# Designing a nanobody against a GIY-YIG nuclease

Our target is a GIY-YIG nuclease family protein from Escherichia coli.

Target sequence: MKQQYLYLVYAVNRHTGNNAIKLGFTTNPSQRLQQLCKRNKHWQYSAMAVFKHPTKNYVKDDEQRIHEHFKRDRISSSYSFSESPTEHYNSYIDVDIFNTLIKLGYEWVNAPIQQQVPQSAMFEWC

Starting nanobody, numbered sequentially along the chain: QVQLVESGGGLVQAGGSLRLSCAASGITSGINARGWYRQAPGKERELVAGITIEDGTTYYADSVKGRFTISRDNAKNTVYLQMNSLKPEDTAVYYCAALALGGSLREYWGQGTQVTVSS

Structure prediction before any mutation:
């Protein structure tokens, strides 16, 4: 079984301009970032933080537990259409999600392609 | 802006000890985690140790557990890496890093400090 990672990625809603955070999982953080950086109709993604569990290769269950725990903080569907907002949250809970990841034993690791972010790239949305 | 400056690297014999320091300056109130990473020639940068700022939770790579200790001094905005029982495979450039959340994600990295462990 390939190693799975959890990630946090920041997003701006293209329709409303509101900030959000997305929690997801992937086996390939670099590829996931590239996929997220392709033009999404609803969200423009940026900056990603990647987390690894030191003894678990399968992390999807933890992702689902976190989503259930924070379900009241999910962004309403008013401008997210049918392309579900269930993984998107108001960005102000980013620290709470981070602390939950740490409590679950996750470790902050860098994604390979974001090891160094040039200062000019800080203003480039994906 | 946050600047991170590492110090304490150097040459040491196997079995020896070093203490690395990482001083942070600038607006540090938004930092949520600090950590140490290392990169040996021809290898990818890897996590060594991390510490969360709010509650002080620490975590370590398996290769350094029991030998390395991360700690902090909040008054000095400094984190430390105490490295004991050093082995030649610990030879690397050690970088400190900080993760800041709160509406955006920002990573800060130091310049790196060389640690060389001779047999």
């Amino acid at each position: 079984m390939k190693q799975q990672y959890l990630y946090l990625v920041y997003a701006v809603n293209r329709h409303t301009g509101n900030n959000a955070i997305k929690l997801g999982f992937t086996t390939n953080p670099s590829q996931r970032l590239q996929q997220l950086c392709k033009r999404n109709k609803h969200w423009q993604y940026s900056a990603m933080a990647v987390f690894k569990h030191p003894t678990k290769n399968y992390v999807k269950d933890d992702e689902q537990r976190i989503h259930e725990h924070f379900k009241r903080d999910r962004i309403s569907s008013s401008y997210s259409f049918s392309e579900s907002p269930t993984e998107h949250y108001n960005s102000y809970i980013d620290v709470d999600i981070f602390n939950t990841l740490i409590k679950l034993g996750y470790e902050w690791v860098n994604a390979p392609i974001q090891q160094q972010v040039p200062q000019s790239a800080m203003f480039e949305w994906c | 802006q946050v600047q991170l400056v590492e110090s304490g690297g150097g040459l040491v014999q196997a079995g020896g000890s070093l203490r690395l320091s990482c001083a942070a300056s600038g607006i540090t109130s938004g930092i949520n985690a600090r950590g140490w990473y290392r990169q040996a020639p021809g290898k990818e940068r890897e996590l060594v140790a991390g510490i969360t700022i709010e509650d002080g939770t620490t975590y370590y790579a398996d290769s350094v557990k029991g030998r390395f200790t991360i700690s902090r001094d909040n008054a000095k905005n400094t984190v430390y890496l105490q490295m004991n029982s050093l082995k030649p495979e610990d030879t690397a450039v050690y970088y400190c890093a900080a993760l800041a959340l709160g509406g955006s994600l920002r990573e800060y990295w130091g310049q790196g400090t060389q640690v060389t462990v001779s047999s």

Every structure and outcome here is a computational prediction, judged at the binding interface, rather than a measurement.

## CDR1, CDR2 and CDR3

We begin with two binder swaps, A33->W in CDR1 and G103->R in CDR3. A33 touches target F98, and the G103 backbone hydrogen-bonds to target D94. The predicted binding verdict: improved, so this mutant becomes the running best. The pose shifts, W33 spans target F98, I102 and W108, and binder D55 gains a salt bridge to target K103. R103 only grazes the target. Filling a hydrophobic patch with tryptophan is a plausible explanation, but we cannot separate the swaps.

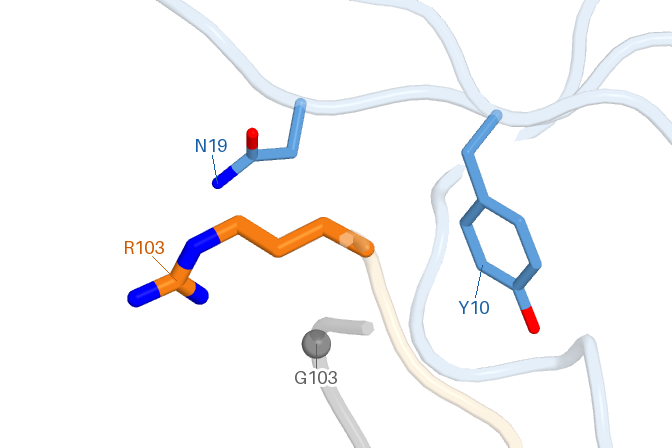
G103->R near target Y10 and N19, with the old binder laid onto the new pose; in close-ups the old side chain is gray, the new one orange and target residues blue. Only one of the repeated predictions is pictured each time, with dashes for its possible hydrogen bonds; only those that persist from model to model count as bonds in the text.

Next come Y59->H in CDR2 and S104->L in CDR3. Y59 rests on target G105 and E107, hydrogen-bonding to the latter, while S104 brushes target A47. Our model suggests that the pair enhances recognition, and we keep both. H59 retains the tyrosine's contacts and L104 finds no steady partner, so the contacts don't explain the gain.

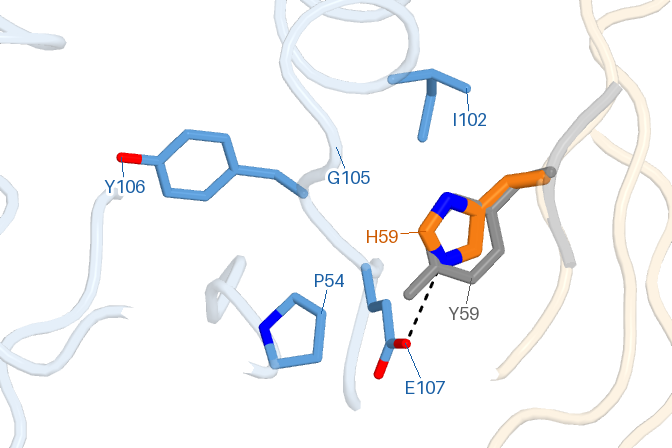
Y59->H beside target I102, G105 and E107.

Now L105->F, where the CDR3 leucine lies against target A49. This swap helps predicted binding and joins the running best. F105 reaches target L8, Y10, M48 and A49, so the larger ring probably covers this hydrophobic strand surface more fully. Binder N32 and G102 also gain hydrogen bonds, to target N99 and D94 respectively.

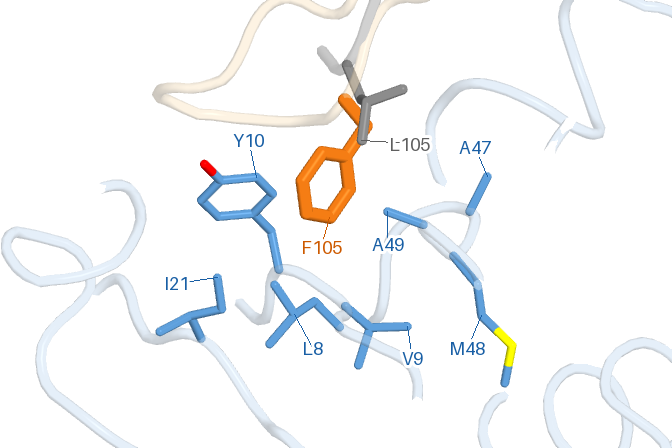
L105->F among target L8, Y10, M48 and A49.

Staying in CDR3, we try R103->L. In the running best, the arginine leans on target W125. The computed verdict: binding worsens. L103 contacts target Y10 and N19 instead, and neighboring binder L104 loses its own contact with W125. Giving up that tryptophan may be the cost.

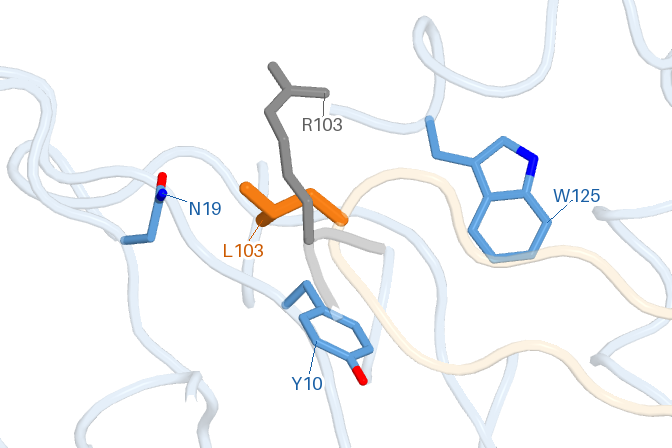
R103->L with target Y10, N19 and W125.

## The target's helix and strands

This mutant combines T52->D and F105->W. In CDR2, T52 sits against F98, N99 and I102 of the target helix; F105 covers the strand patch. Our model suggests that the pair severely hinders recognition. No reliable pose emerges. A charge beside hydrophobic residues, an oversized ring, or both could be responsible.

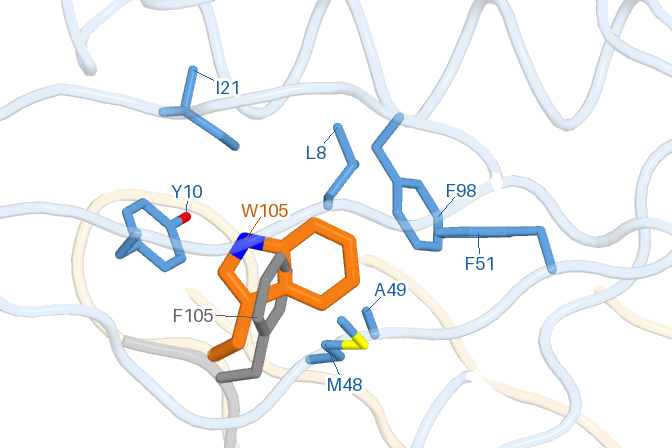
F105->W near target L8, Y10, M48 and A49, with the mutant laid onto the earlier design's pose.

Consider A97->K, at a CDR3 alanine that just grazes target W108. It hurts predicted binding badly. The model cannot place the binder with confidence, perhaps because a long, charged side chain has no room beside that tryptophan.

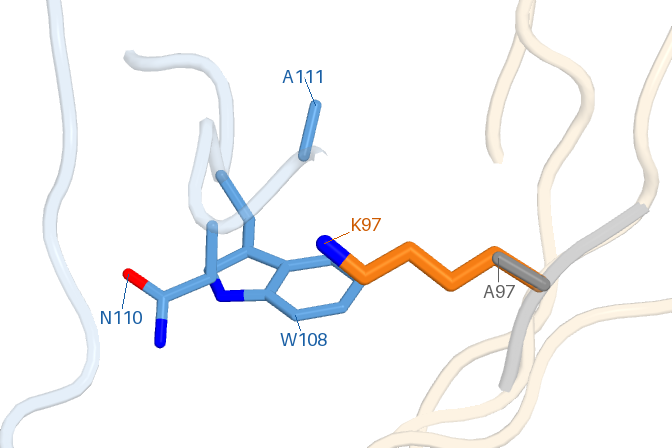
A97->K near target W108 and N110, with the mutant laid onto the earlier design's pose.

Next, A98->V comes with F105->D. Binder A98 lightly touches target W108, and F105 lies on target L8, Y10, M48 and A49. The modelled binding verdict: much worse. The pose is again uncertain. Putting a carboxylate on a hydrophobic patch is the natural suspect, though the valine may contribute.

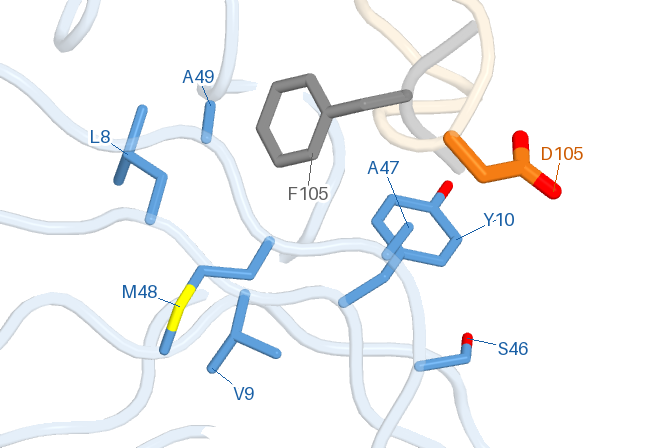
F105->D with target L8, Y10, M48 and A49.

## Around target F98, I102 and W108

Take L99->Q, whose CDR3 leucine packs against target F98 and W108. Our model suggests that this greatly weakens recognition. Glutamine still touches both rings, but binder T52 loses target F98, and binder L104 loses target W125. A polar amide is probably a poor substitute for leucine in these aromatic surroundings.

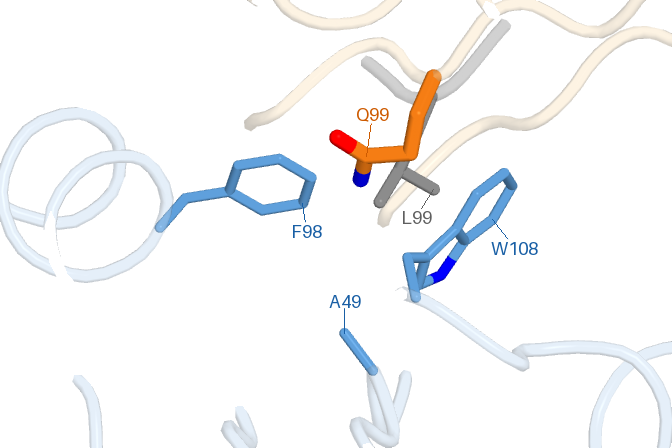
L99->Q beside target F98 and W108.

Now we pair T57->Y with R103->A. T57, in CDR2, skims target I102 and K103, while R103 rests on target W125. The pair neither helps nor hurts predicted binding appreciably, and the running best stands. Y57 settles against both helix residues, whereas A103 only brushes target Y10 and W125. A gain may offset a loss, or neither swap may matter much.

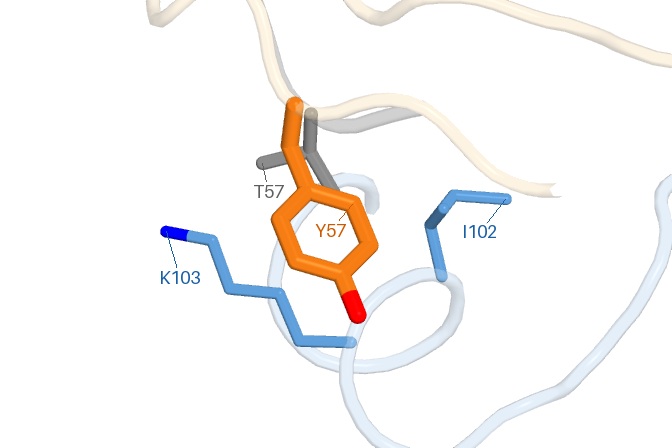
T57->Y against target I102 and K103.

Here are two CDR2 swaps, T52->Y and D55->W. T52 meets target F98, N99 and I102; D55 touches target N99 and forms the salt bridge with K103. The predicted verdict: far poorer binding. We get no trustworthy pose. Two bulky rings may crowd the helix, and the charge pair is necessarily lost.

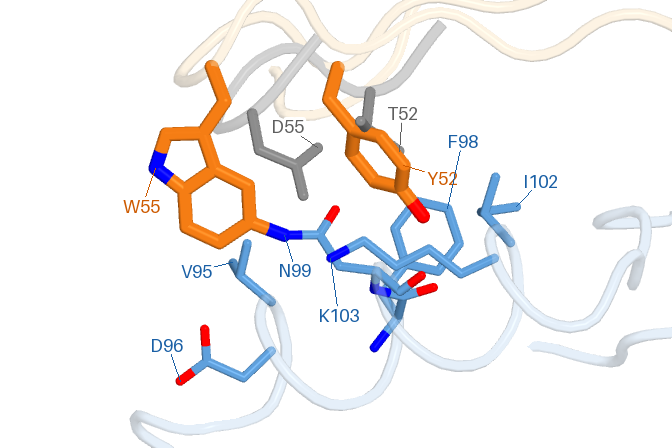
T52->Y and D55->W near target F98, N99, I102 and K103.

We return to the leucine on target F98 and W108 with L99->Y. Our model suggests that this strongly impairs recognition. Y99 keeps only W108, while binder W33 loses its contact with that residue and framework Y37 loses its hydrogen bond to the W108 backbone. Together with the glutamine result, this suggests a site that needs both leucine's size and its nonpolar character.

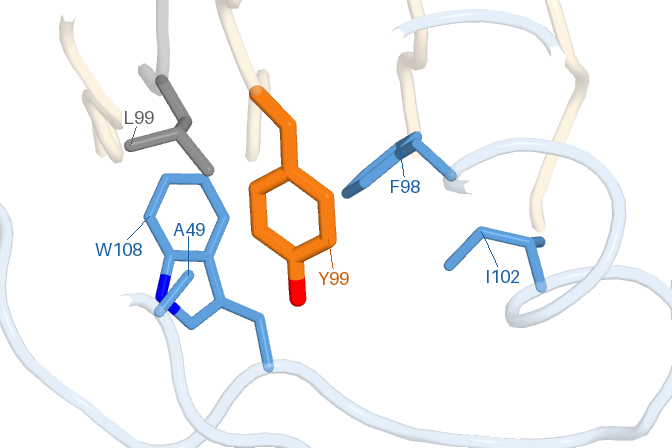
L99->Y with target F98, I102 and W108.

## The edges of the interface

The next mutant carries D55->Q and, in the binder's CDR3, E107->I. D55 pairs with target K103 and touches N99; the binder's E107 lies against target W108. Together they hurt computed binding heavily. Q55 keeps N99 without the salt bridge, and I107 still touches W108. Binder W33 and T52 each lose some helix contact. The missing charge pair may matter, but neither swap is tested alone.

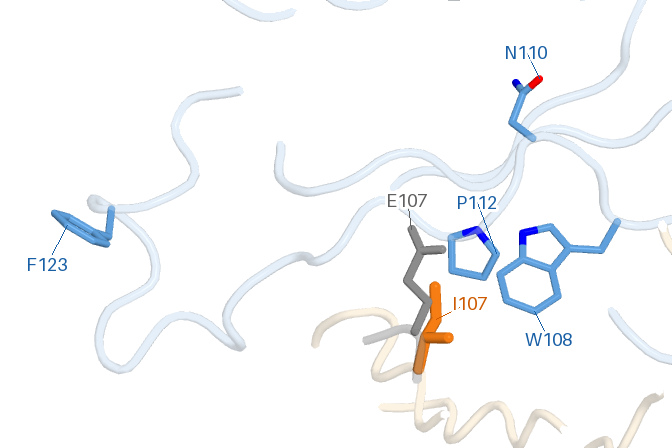
Binder E107->I near target W108 and N110.

What about H59->F? The histidine contacts target G105 and E107 and hydrogen-bonds to that glutamate. The predicted binding verdict: worsened. F59 keeps the packing and adds target P54, but cannot make the hydrogen bond. Both tyrosine and histidine make it, so a polar group seems useful here.

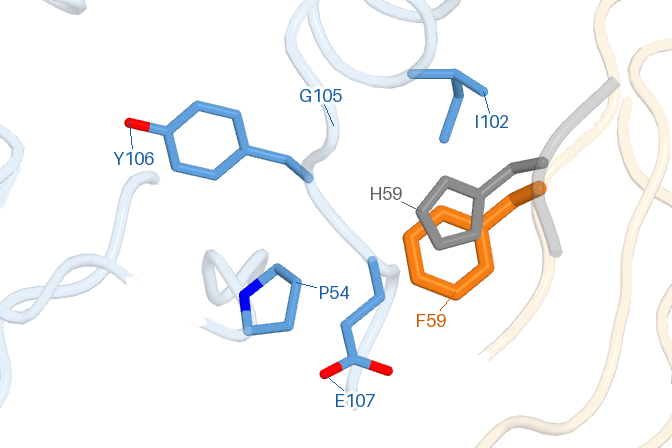
H59->F beside target P54, G105 and E107.

Now A100->K and E107->Q, both in the binder's CDR3. A100 has no steady target partner, and E107 touches target W108. Our model suggests that the pair sharply reduces recognition. K100 finds no partner either, and Q107 keeps W108, while binder N32 and D55 lose their contacts with target N99. Both swaps make the loop more positive, but the local contacts leave the result unexplained.

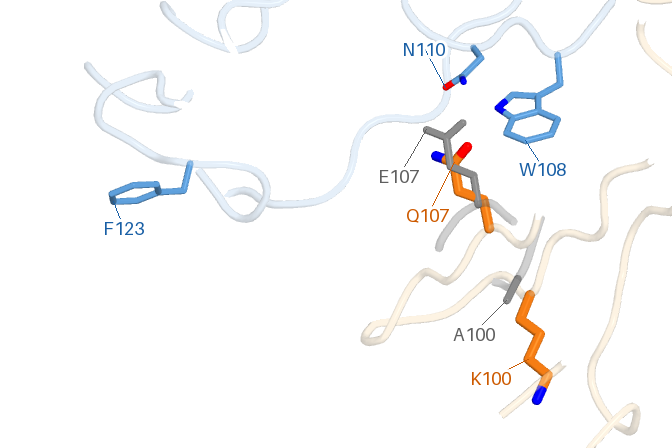
Binder E107->Q and A100->K, with target W108, N110 and F123.

## CDR2 and CDR3 along the helix and strands

We combine T52->R, at the threonine on target F98, N99 and I102, with F105->L, at the ring on the strand patch. Predicted binding suffers greatly. The pose shifts: R52 barely reaches target G105, and L105 moves to target R65 and H69. Leucine held this position in earlier designs without that displacement, which casts suspicion on the arginine.

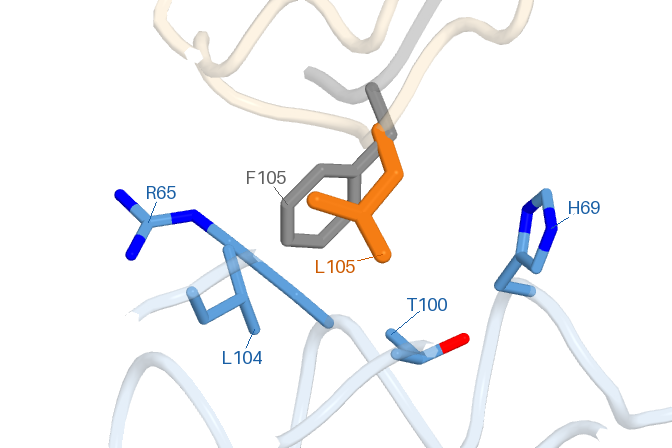
F105->L near target R65 and H69, with the old binder laid onto the new pose.

Then there is L101->D, where the CDR3 leucine nestles against target D94, V95 and F98. The computed binding verdict: far worse. No dependable pose appears. Aspartate would remove hydrophobic packing and bring a negative charge close to target D94, both likely penalties.

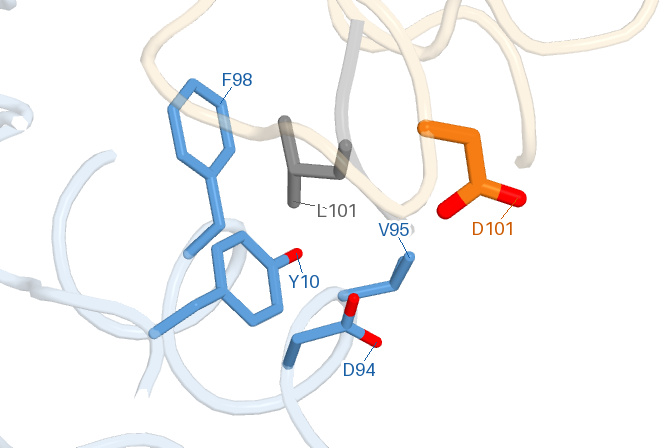
L101->D near target D94, V95 and F98, with the mutant laid onto the earlier design's pose.

Now T52->R alone, replacing the threonine that meets target F98, N99 and I102. Our model suggests that it hinders recognition severely. R52 touches and hydrogen-bonds to N99 but gives up F98 and I102, while binder N32 and D55 lose their own holds on N99. This swap is thus damaging by itself, probably because the site suits a small, uncharged side chain.

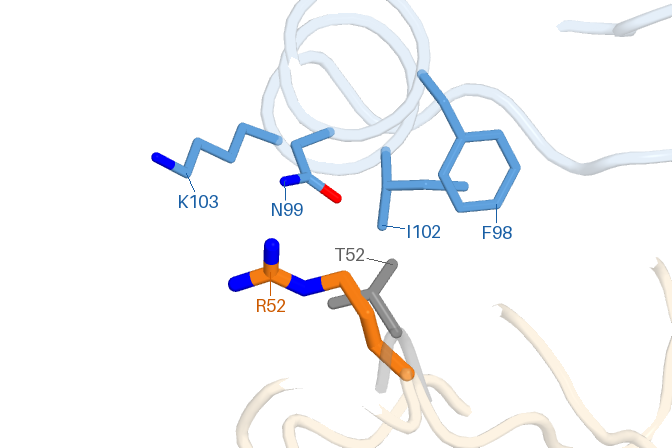
T52->R with target F98, N99, I102 and K103.

## What this target wants

The overall best is the third mutant, carrying A33->W, Y59->H, G103->R, S104->L and L105->F. It is predicted to bind far better than the starting nanobody, with a confidently modelled interface.

Its sequence: QVQLVESGGGLVQAGGSLRLSCAASGITSGINWRGWYRQAPGKERELVAGITIEDGTTHYADSVKGRFTISRDNAKNTVYLQMNSLKPEDTAVYYCAALALGRLFREYWGQGTQVTVSS

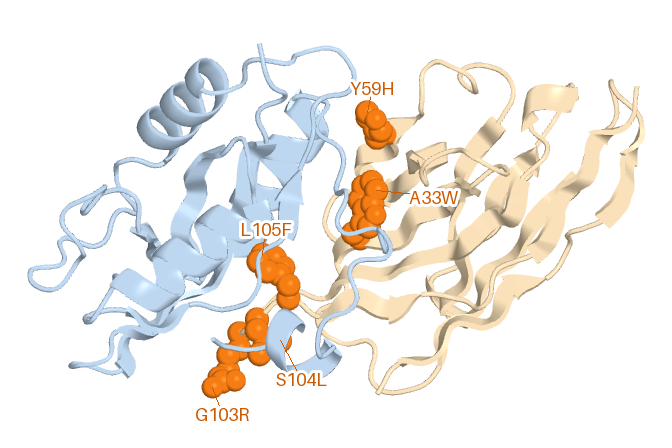
The whole final complex, with the target pale blue, the binder pale orange and side chains that differ from the start as orange spheres.

The predictions favor well-fitted hydrophobic coverage of target F98, I102 and W108, supplied by binder W33, L99 and L101 with a compact T52 alongside. They also favor phenylalanine at binder 105, over target L8, Y10, M48 and A49.

Around this core, the favored design has polar partners: binder H59 for target E107, D55 for target K103, N32 and E54 for target N99, and Y37 for the target's W108 backbone. Arginine is preferred to leucine at binder 103, near target W125, although alanine is tolerated alongside Y57.

The predictions argue against charged side chains at binder 52, 97 and 101, and against a polar or bulkier residue at 99. Replacing binder D55 or E107, or putting aspartate or tryptophan at 105, also looks risky, though that evidence comes only from paired swaps.